# Comparing nanobody variants against a Pediococcus cyclophilin-like protein

The target is a cyclophilin-like domain-containing protein from Pediococcus, possibly just one domain of it.

Target sequence: MKITFNESAYLLEPEKNHTAAAIQKKFPQTLTLQRRGDIEYYAKLAFQPVTVGVTTTAQIHAGGLYYYEDWNVLSFQLQGADITPFKMIYLGELESTFVRLLRDAQSELTVKLSND

Its site spans strands and loops. It offers nonpolar and aromatic side chains, including Ile39, Tyr68, Trp71, Ile83 and Phe86, alongside polar ones such as Arg36, Asp38, Glu40 and Gln77.

Starting nanobody: EVQLVESGGRLVRTGGSLRLSCAASGSISNFYHLGWFRQAPGKEREVVALIMNSGGPTWHADFVKGRFTISRDNAKNTVYLQMNSLKPEDTAVYYCAASRPGSTSWYWGQGTQVTVSS

The two are predicted to dock like this:
Amino acid sequence: MKITFNESAYLLEPEKNHTAAAIQKKFPQTLTLQRRGDIEYYAKLAFQPVTVGVTTTAQIHAGGLYYYEDWNVLSFQLQGADITPFKMIYLGELESTFVRLLRDAQSELTVKLSND
Amino acid sequence: EVQLVESGGRLVRTGGSLRLSCAASGSISNFYHLGWFRQAPGKEREVVALIMNSGGPTWHADFVKGRFTISRDNAKNTVYLQMNSLKPEDTAVYYCAASRPGSTSWYWGQGTQVTVSS
Repeated sequence: MKITFNESAYLLEPEKNHTAAAIQKKFPQTLTLQRRGDIEYYAKLAFQPVTVGVTTTAQIHAGGLYYYEDWNVLSFQLQGADITPFKMIYLGELESTFVRLLRDAQSELTVKLSND
Repeated sequence: EVQLVESGGRLVRTGGSLRLSCAASGSISNFYHLGWFRQAPGKEREVVALIMNSGGPTWHADFVKGRFTISRDNAKNTVYLQMNSLKPEDTAVYYCAASRPGSTSWYWGQGTQVTVSS
């Protein structure tokens, strides 16, 4: 999978779970990412992926892509945190060069997520 | 830097209601949680309720479920604790709190005293 931003492509290494697979079936997706401080970029999905039986985590790491069920958002994490008692679904890993780009970027970004 | 200022604590009778407020200032957009803890005399500080900083999901400890409700005013950087059906066991200093990025540590307010009389 890849993330395209400003005509450059970055690797997205997907996790093997039903939620990640359901999201991938909807690719390509163009998302407008909003920034929250130094914590994350996030975007609301236009569809609601299946989550039944998928492992969740409260242990967030920098460079992880997560799904936040309660808000139906993808979260591009810039920092690690323990978010207990809340939890997200880990979807995969962002390329380190893209994470560095996000840390330095503007408050709003447009990206394309694709399988190819 | 973050500052958290609680208000609204007072003496109230058993069965009564009270609303606590926490005004947050500074760079609060960098925190995952805002919430309320309490500490009764001779006891450890315990979590009462949490809200995700962006104003979405909430969580309440079992000992307050159905009685207390955490909320946030989207416009005011203010977190509330609505406390209903108060019991003498709810007597404590109530602290507003925010979780630090990349840490299990909390920023704390000064606290506001709630006293529930019979």

The nanobody meets the site with its three binding loops, CDR1, CDR2 and CDR3. Numbering runs sequentially along each chain and follows no antibody scheme. All structures, and all verdicts on stronger, weaker or unchanged binding, are computed rather than measured. Each variant is made from and compared with the best design so far, called the reference. Substitutions are always in the nanobody.

1. Phe31→Gly in CDR1 underperforms the starting design in silico. Phe31 hydrogen-bonds through its backbone to the target's Arg36, and the variant cannot be placed reliably on the target. Glycine retains those backbone atoms, so the problem may be added loop flexibility.

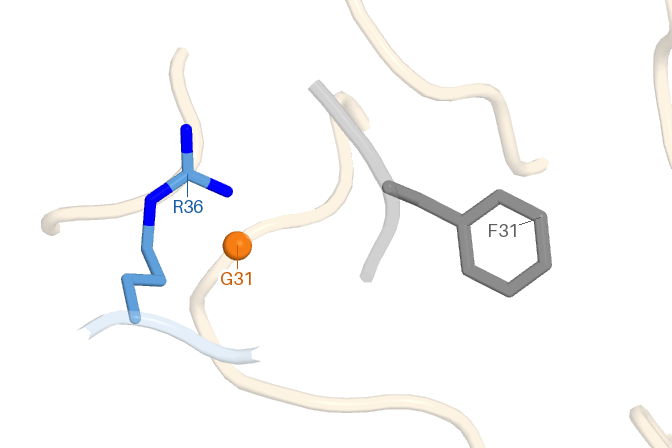
Phe31→Gly overlaid on the reference pose near target Arg36, with the old side chain gray, the new residue orange and the target blue. Throughout, dashed lines are the polar contacts of just the one model drawn; the text goes by what most predictions agree on, which may be fewer bonds.

2. Gly55→Phe in CDR2 with Ser103→Val in CDR3 outperforms in silico and becomes the reference. Gly55 only grazes the target's Trp71, whereas phenylalanine packs against Trp71 and Val73. Position 103 has no steady contact before or after. Covering a hydrophobic patch is the likelier explanation, though the substitutions are not tested separately.

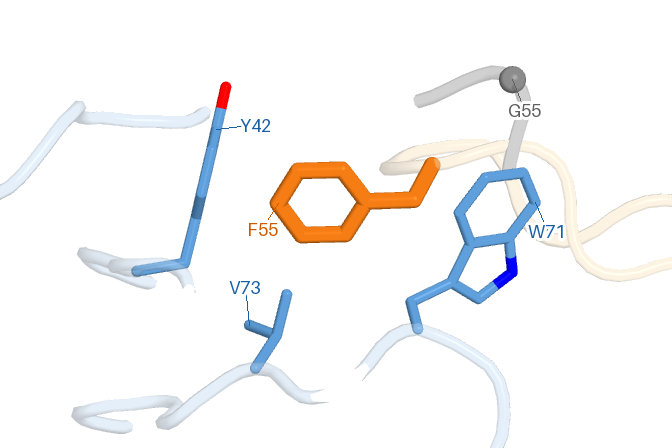
Gly55→Phe near target Tyr42, Trp71 and Val73, with the old binder overlaid on the new pose.

3. Together, Pro57→Leu and Trp59→Tyr in CDR2 underperform badly in silico. Pro57 rests against the target's Tyr68, Trp71 and Phe86, and Trp59 against its Pro85 and Phe86. The variant has no dependable binding geometry, perhaps because it gives up both a rigid proline and a broad ring.

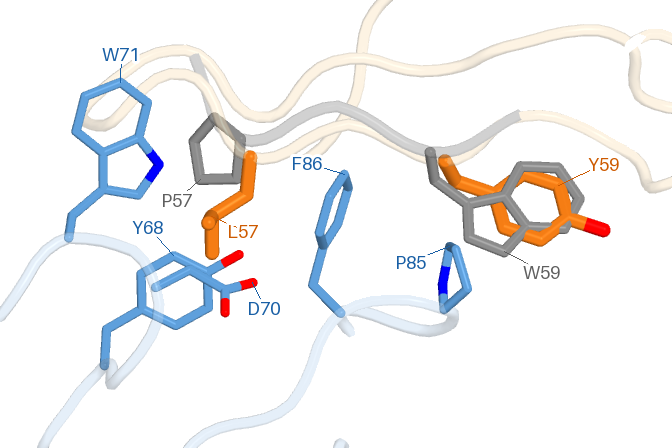
Pro57→Leu and Trp59→Tyr overlaid on the reference pose, with target Tyr68, Trp71, Pro85 and Phe86.

4. The CDR2 pair Ile51→Leu and Ser54→Gln underperforms in silico. In the reference, Ile51 brushes the target's Phe86 and Ser54 sits against its Arg36. Glutamine may be too long for that spot, but the variant's placement is uncertain and either substitution could be responsible.

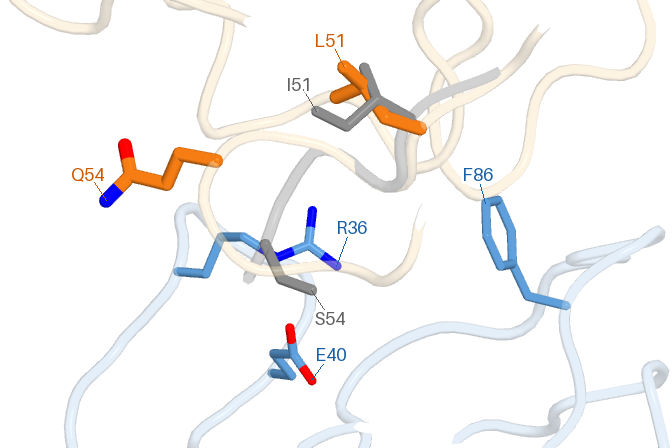
Ile51→Leu and Ser54→Gln overlaid on the reference pose, with target Arg36, Glu40 and Phe86.

5. Met52→Leu in CDR2 roughly matches the reference in silico and is not kept. Both side chains pack against the target's Ile83 and Phe86, suggesting that either supplies enough nonpolar surface. Nearby, backbone hydrogen bonding to target Arg36 shifts from the nanobody's Phe31 to its Asn53 and Ser54.

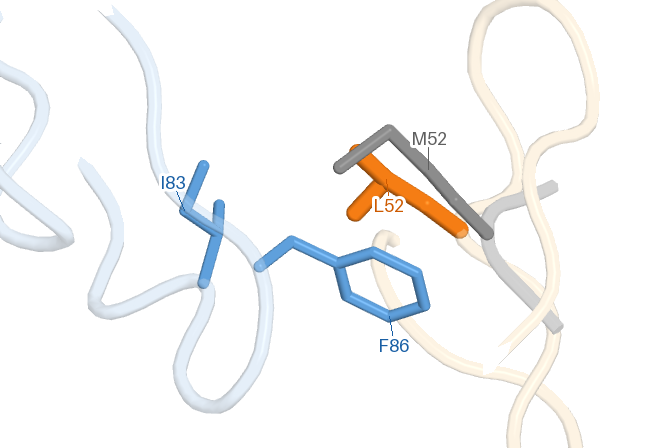
Met52→Leu beside target Ile83 and Phe86.

6. With His33→Ser in CDR1 and Phe55→Met in CDR2, the variant underperforms by a wide margin in silico. His33 lies against the target's Ile83 and Phe86 and hydrogen-bonds to the Ile83 backbone, while Phe55 covers target Trp71 and Val73. No convincing complex emerges, plausibly because both patches lose a ring at once.

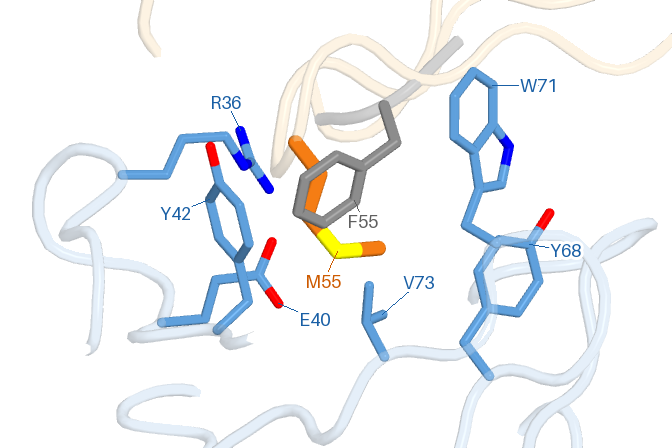
Phe55→Met with target Tyr42, Tyr68, Trp71 and Val73.

7. His33→Leu outperforms in silico and is carried forward. Leucine gives up the hydrogen bond to the target's Ile83 backbone but still packs against Ile83 and Phe86, which may suit a fully nonpolar partner. Next door, the nanobody's Tyr32 gains hydrogen bonds to the target backbone at Ile39 and Gly80, so some benefit may be indirect.

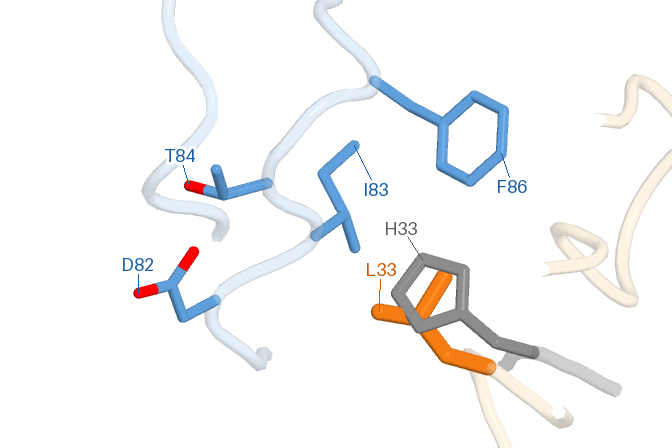
His33→Leu beside target Asp82, Ile83, Thr84 and Phe86.

8. Leu50→Ile plus Met52→Leu in CDR2 outperforms in silico, and both join the reference. Position 50 stays on the target's Phe86. Position 52 keeps target Ile83 and Phe86 but loses Tyr68 and Met88, so these contacts do not explain the gain. Met52→Leu alone is neutral in variant 5, which hints at Ile50 or the combination, although that comparison precedes the arrival of Leu33.

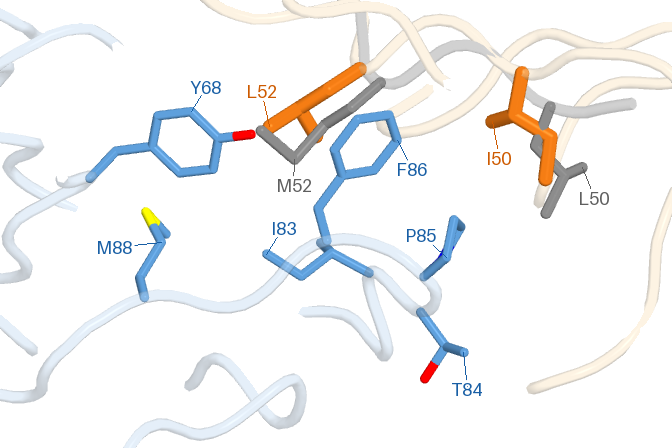
Leu50→Ile and Met52→Leu with target Tyr68, Ile83, Phe86 and Met88.

9. Tyr32→Phe in CDR1 underperforms in silico. The ring retains most of its packing, including against the target's Ile39, Ala81 and Ile83. Its hydrogen bonds to target Gln77 and the backbone of Ile39 and Gly80 disappear. Since the two residues differ only by a hydroxyl, that group appears to matter.

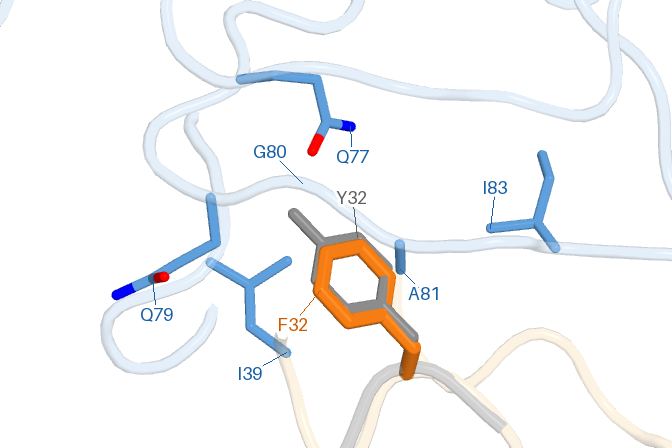
Tyr32→Phe among target Ile39, Gln77, Gly80 and Ile83.

10. Trimming the same side chain with Tyr32→Ala also underperforms in silico. Alanine only skims the target's Ile39 and Ala81 and makes none of tyrosine's hydrogen bonds. A methyl group is probably too short to fill the space.

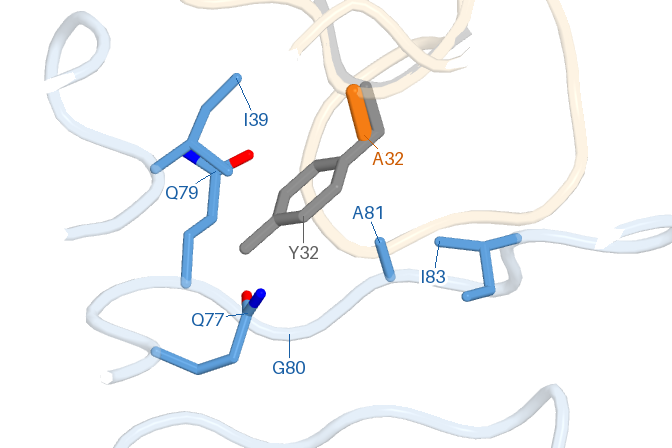
Tyr32→Ala among target Ile39, Gln77, Ala81 and Ile83.

11. Leu52→Ile underperforms sharply in silico. Isoleucine holds on to the target's Phe86 but loses Ile83, and the nanobody's Tyr32 loses its hydrogen bonds to the target backbone. Unlike leucine and methionine, isoleucine branches right next to the main chain, a shape that may fit poorly here despite its similar hydrophobicity.

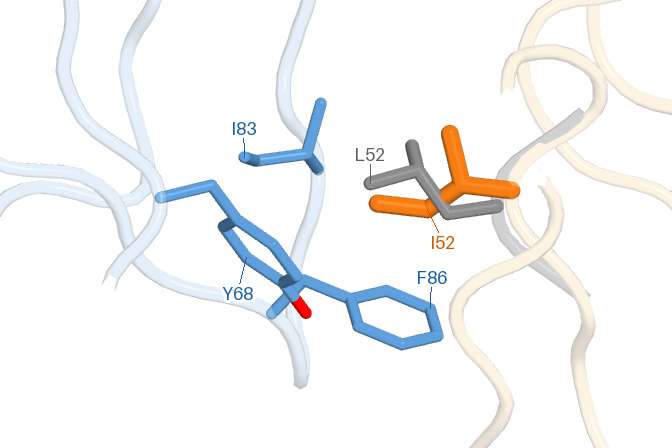
Leu52→Ile beside target Tyr68, Ile83 and Phe86.

12. A variant carrying Asn30→Ile in CDR1 and Gly102→Gln in CDR3 underperforms in silico. Asn30 hydrogen-bonds to the backbone of the target's Asp38, while isoleucine makes no lasting contact. Gln102 gains a backbone hydrogen bond with target Gly80, but the nanobody's Tyr32 loses its bonds to the target backbone. The CDR1 losses seem to outweigh the gain, though neither substitution is isolated.

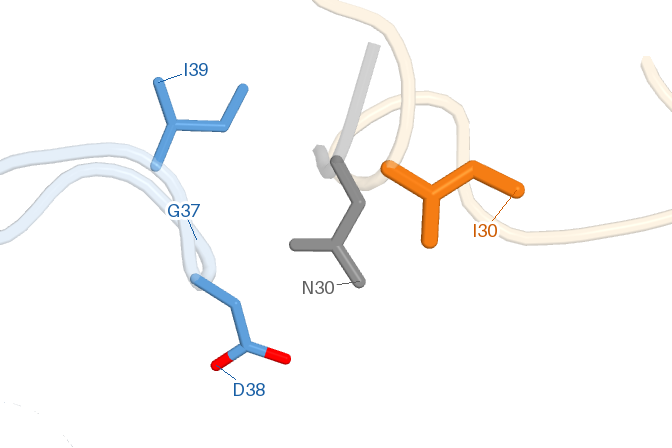
Asn30→Ile near target Gly37, Asp38 and Ile39.

13. Asn30→Ser, on its own, underperforms heavily in silico. Serine loses the bond to the target's Asp38 and makes only glancing contact with its Ile39. The nanobody's Tyr32 again lets go of the target backbone. Polarity alone seems insufficient, and asparagine's longer amide may also help position the rest of the loop.

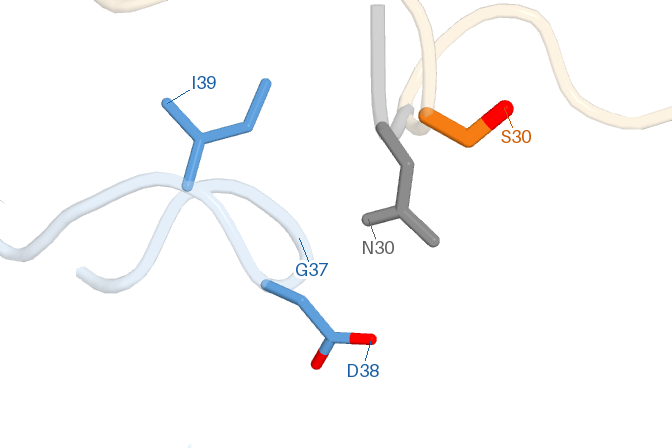
Asn30→Ser near target Gly37, Asp38 and Ile39.

14. Pro101→Thr in CDR3 outperforms in silico, giving a new reference. Proline hardly reaches the target's Gln79, whereas threonine forms a backbone-to-backbone hydrogen bond with target Asp82. Replacing proline frees the main chain and supplies an NH group, either of which could allow this pairing. The nanobody's Val103 also settles against target Thr84, and its Asn30 adds a bond to the side chain of target Asp38.

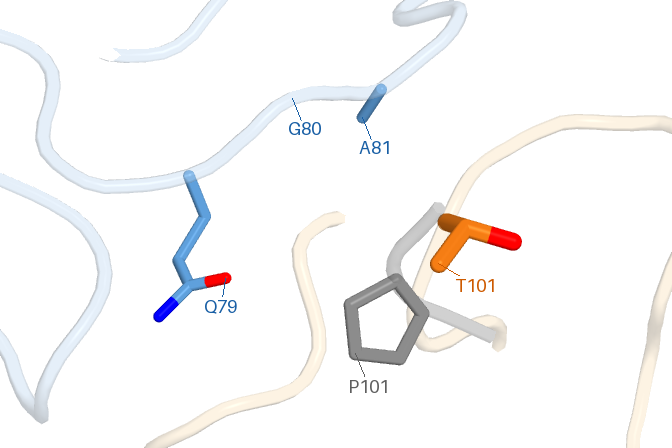
Pro101→Thr with target Gln79, Gly80 and Ala81.

15. Phe31→Ala underperforms in silico. Both residues merely brush the target's Ile39, so the contacts offer no explanation. Taken with the glycine variant, the result suggests that the ring supports the shape of CDR1.

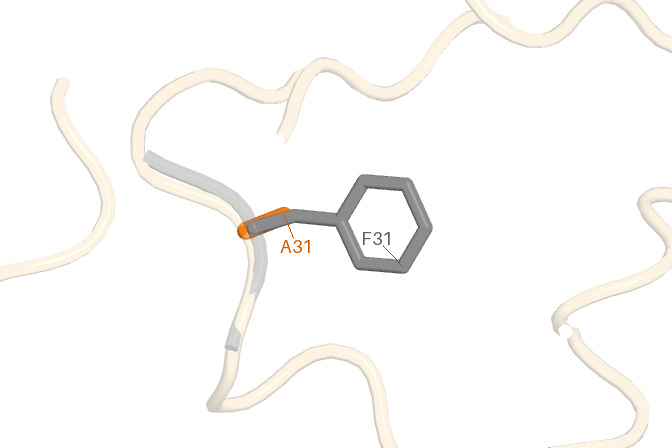
Phe31→Ala, with no target residue close enough to be drawn.

16. Exchanging rings with Tyr32→His underperforms in silico. Histidine keeps contact with the target's Ile39, Gln79 and Ala81, including a hydrogen bond to the Gln79 backbone. It loses the bond to target Gln77 and the packing against Gly80 and Ile83, probably because it lacks tyrosine's reach.

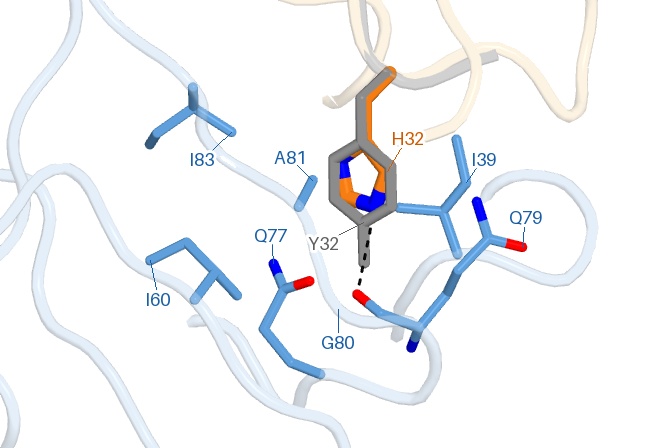
Tyr32→His among target Ile39, Gln77, Gln79 and Ile83.

17. Leu33→Val in CDR1 combined with Ser54→Asn in CDR2 greatly underperforms in silico. Leu33 covers the target's Ile83 and Phe86, while Ser54 hydrogen-bonds to target Glu40 and, through its backbone, to Arg36. Valine may be too short and asparagine too bulky, but the variant has no reliable pose and their effects cannot be separated.

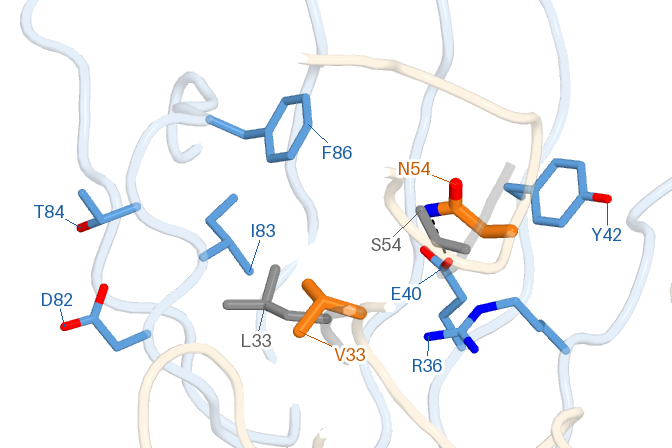
Leu33→Val and Ser54→Asn with target Arg36, Glu40, Ile83 and Phe86.

18. Val103→Asn in CDR3 comes out about level in silico, so valine stays. Both residues lean on the target's Thr84, and asparagine adds a backbone-to-backbone hydrogen bond with its Asp82. An extra bond need not improve predicted binding, perhaps because polar groups must shed water to form it.

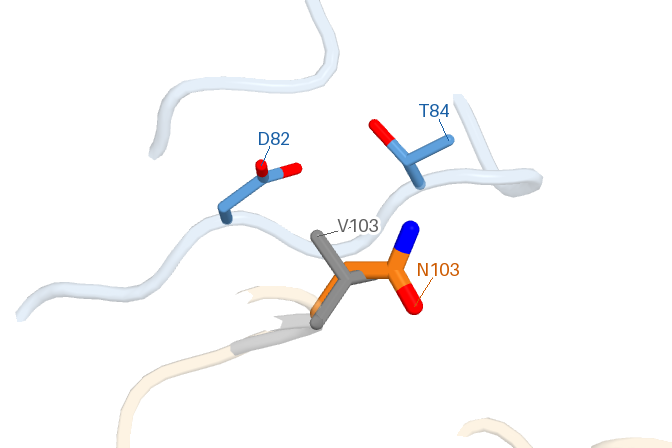
Val103→Asn beside target Asp82 and Thr84.

19. Tyr32→Ser underperforms in silico. Serine hydrogen-bonds to the target's Gln79, but the bond to Gln77 and all of the ring's packing are gone. A hydroxyl on a short side chain apparently cannot stand in for one at the tip of a ring.

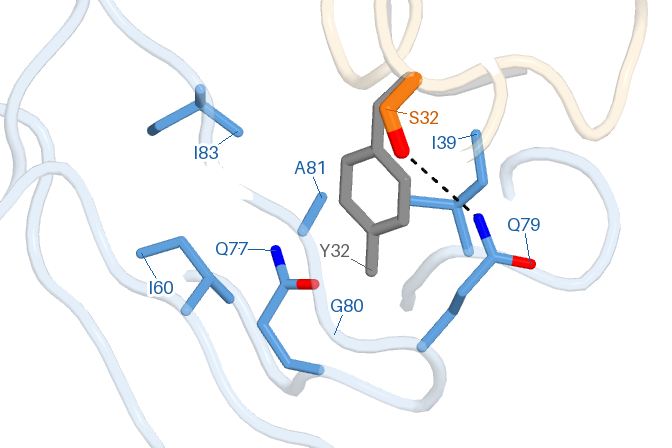
Tyr32→Ser among target Ile39, Gln77, Gln79 and Ile83.

The best design overall is variant 14, which far outperforms the start in silico and has a confidently predicted interface. It carries His33→Leu, Leu50→Ile, Met52→Leu, Gly55→Phe, Pro101→Thr and Ser103→Val.

Final nanobody: EVQLVESGGRLVRTGGSLRLSCAASGSISNFYLLGWFRQAPGKEREVVAIILNSFGPTWHADFVKGRFTISRDNAKNTVYLQMNSLKPEDTAVYYCAASRTGVTSWYWGQGTQVTVSS

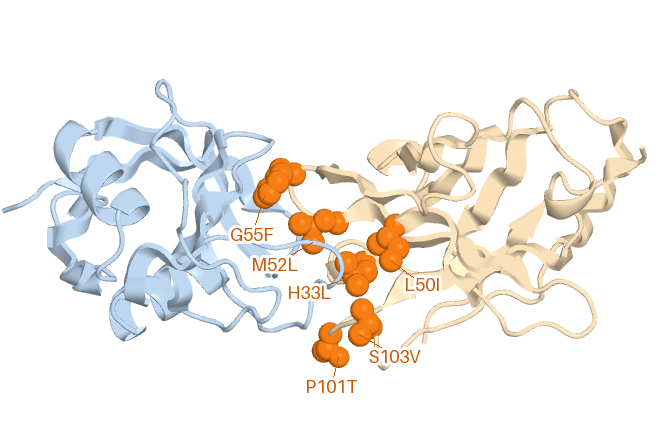
The final complex, with the target pale blue, the nanobody pale orange and the side chains that differ from the start as orange spheres.

Against this target, the predictions favor a hydrophobic center with carefully shaped side chains. The nanobody's Leu33 and Leu52 cover target Ile83 and Phe86, with its Ile50 and Trp59 also meeting Phe86. Its Phe55 and Pro57 extend that cover across target Tyr68 and Trp71.

Around the center, they favor specific polar partners. Position 32 does best with tyrosine, whose ring packs against target Ile39 and Ile83 while it hydrogen-bonds to Gln77. Position 30 prefers asparagine for target Asp38, a small serine at 54 fits beside target Arg36 and Glu40, and threonine at 101 pairs with the backbone of target Asp82. Position 103 accepts either valine or asparagine.

The predictions argue against isoleucine at 52, proline at 101, replacing Asn30 or Tyr32, and shrinking Phe31, even though it scarcely contacts the target. They also disfavor the paired substitutions that shorten residue 33 or replace Pro57 and Trp59, although the share of each single change is unresolved.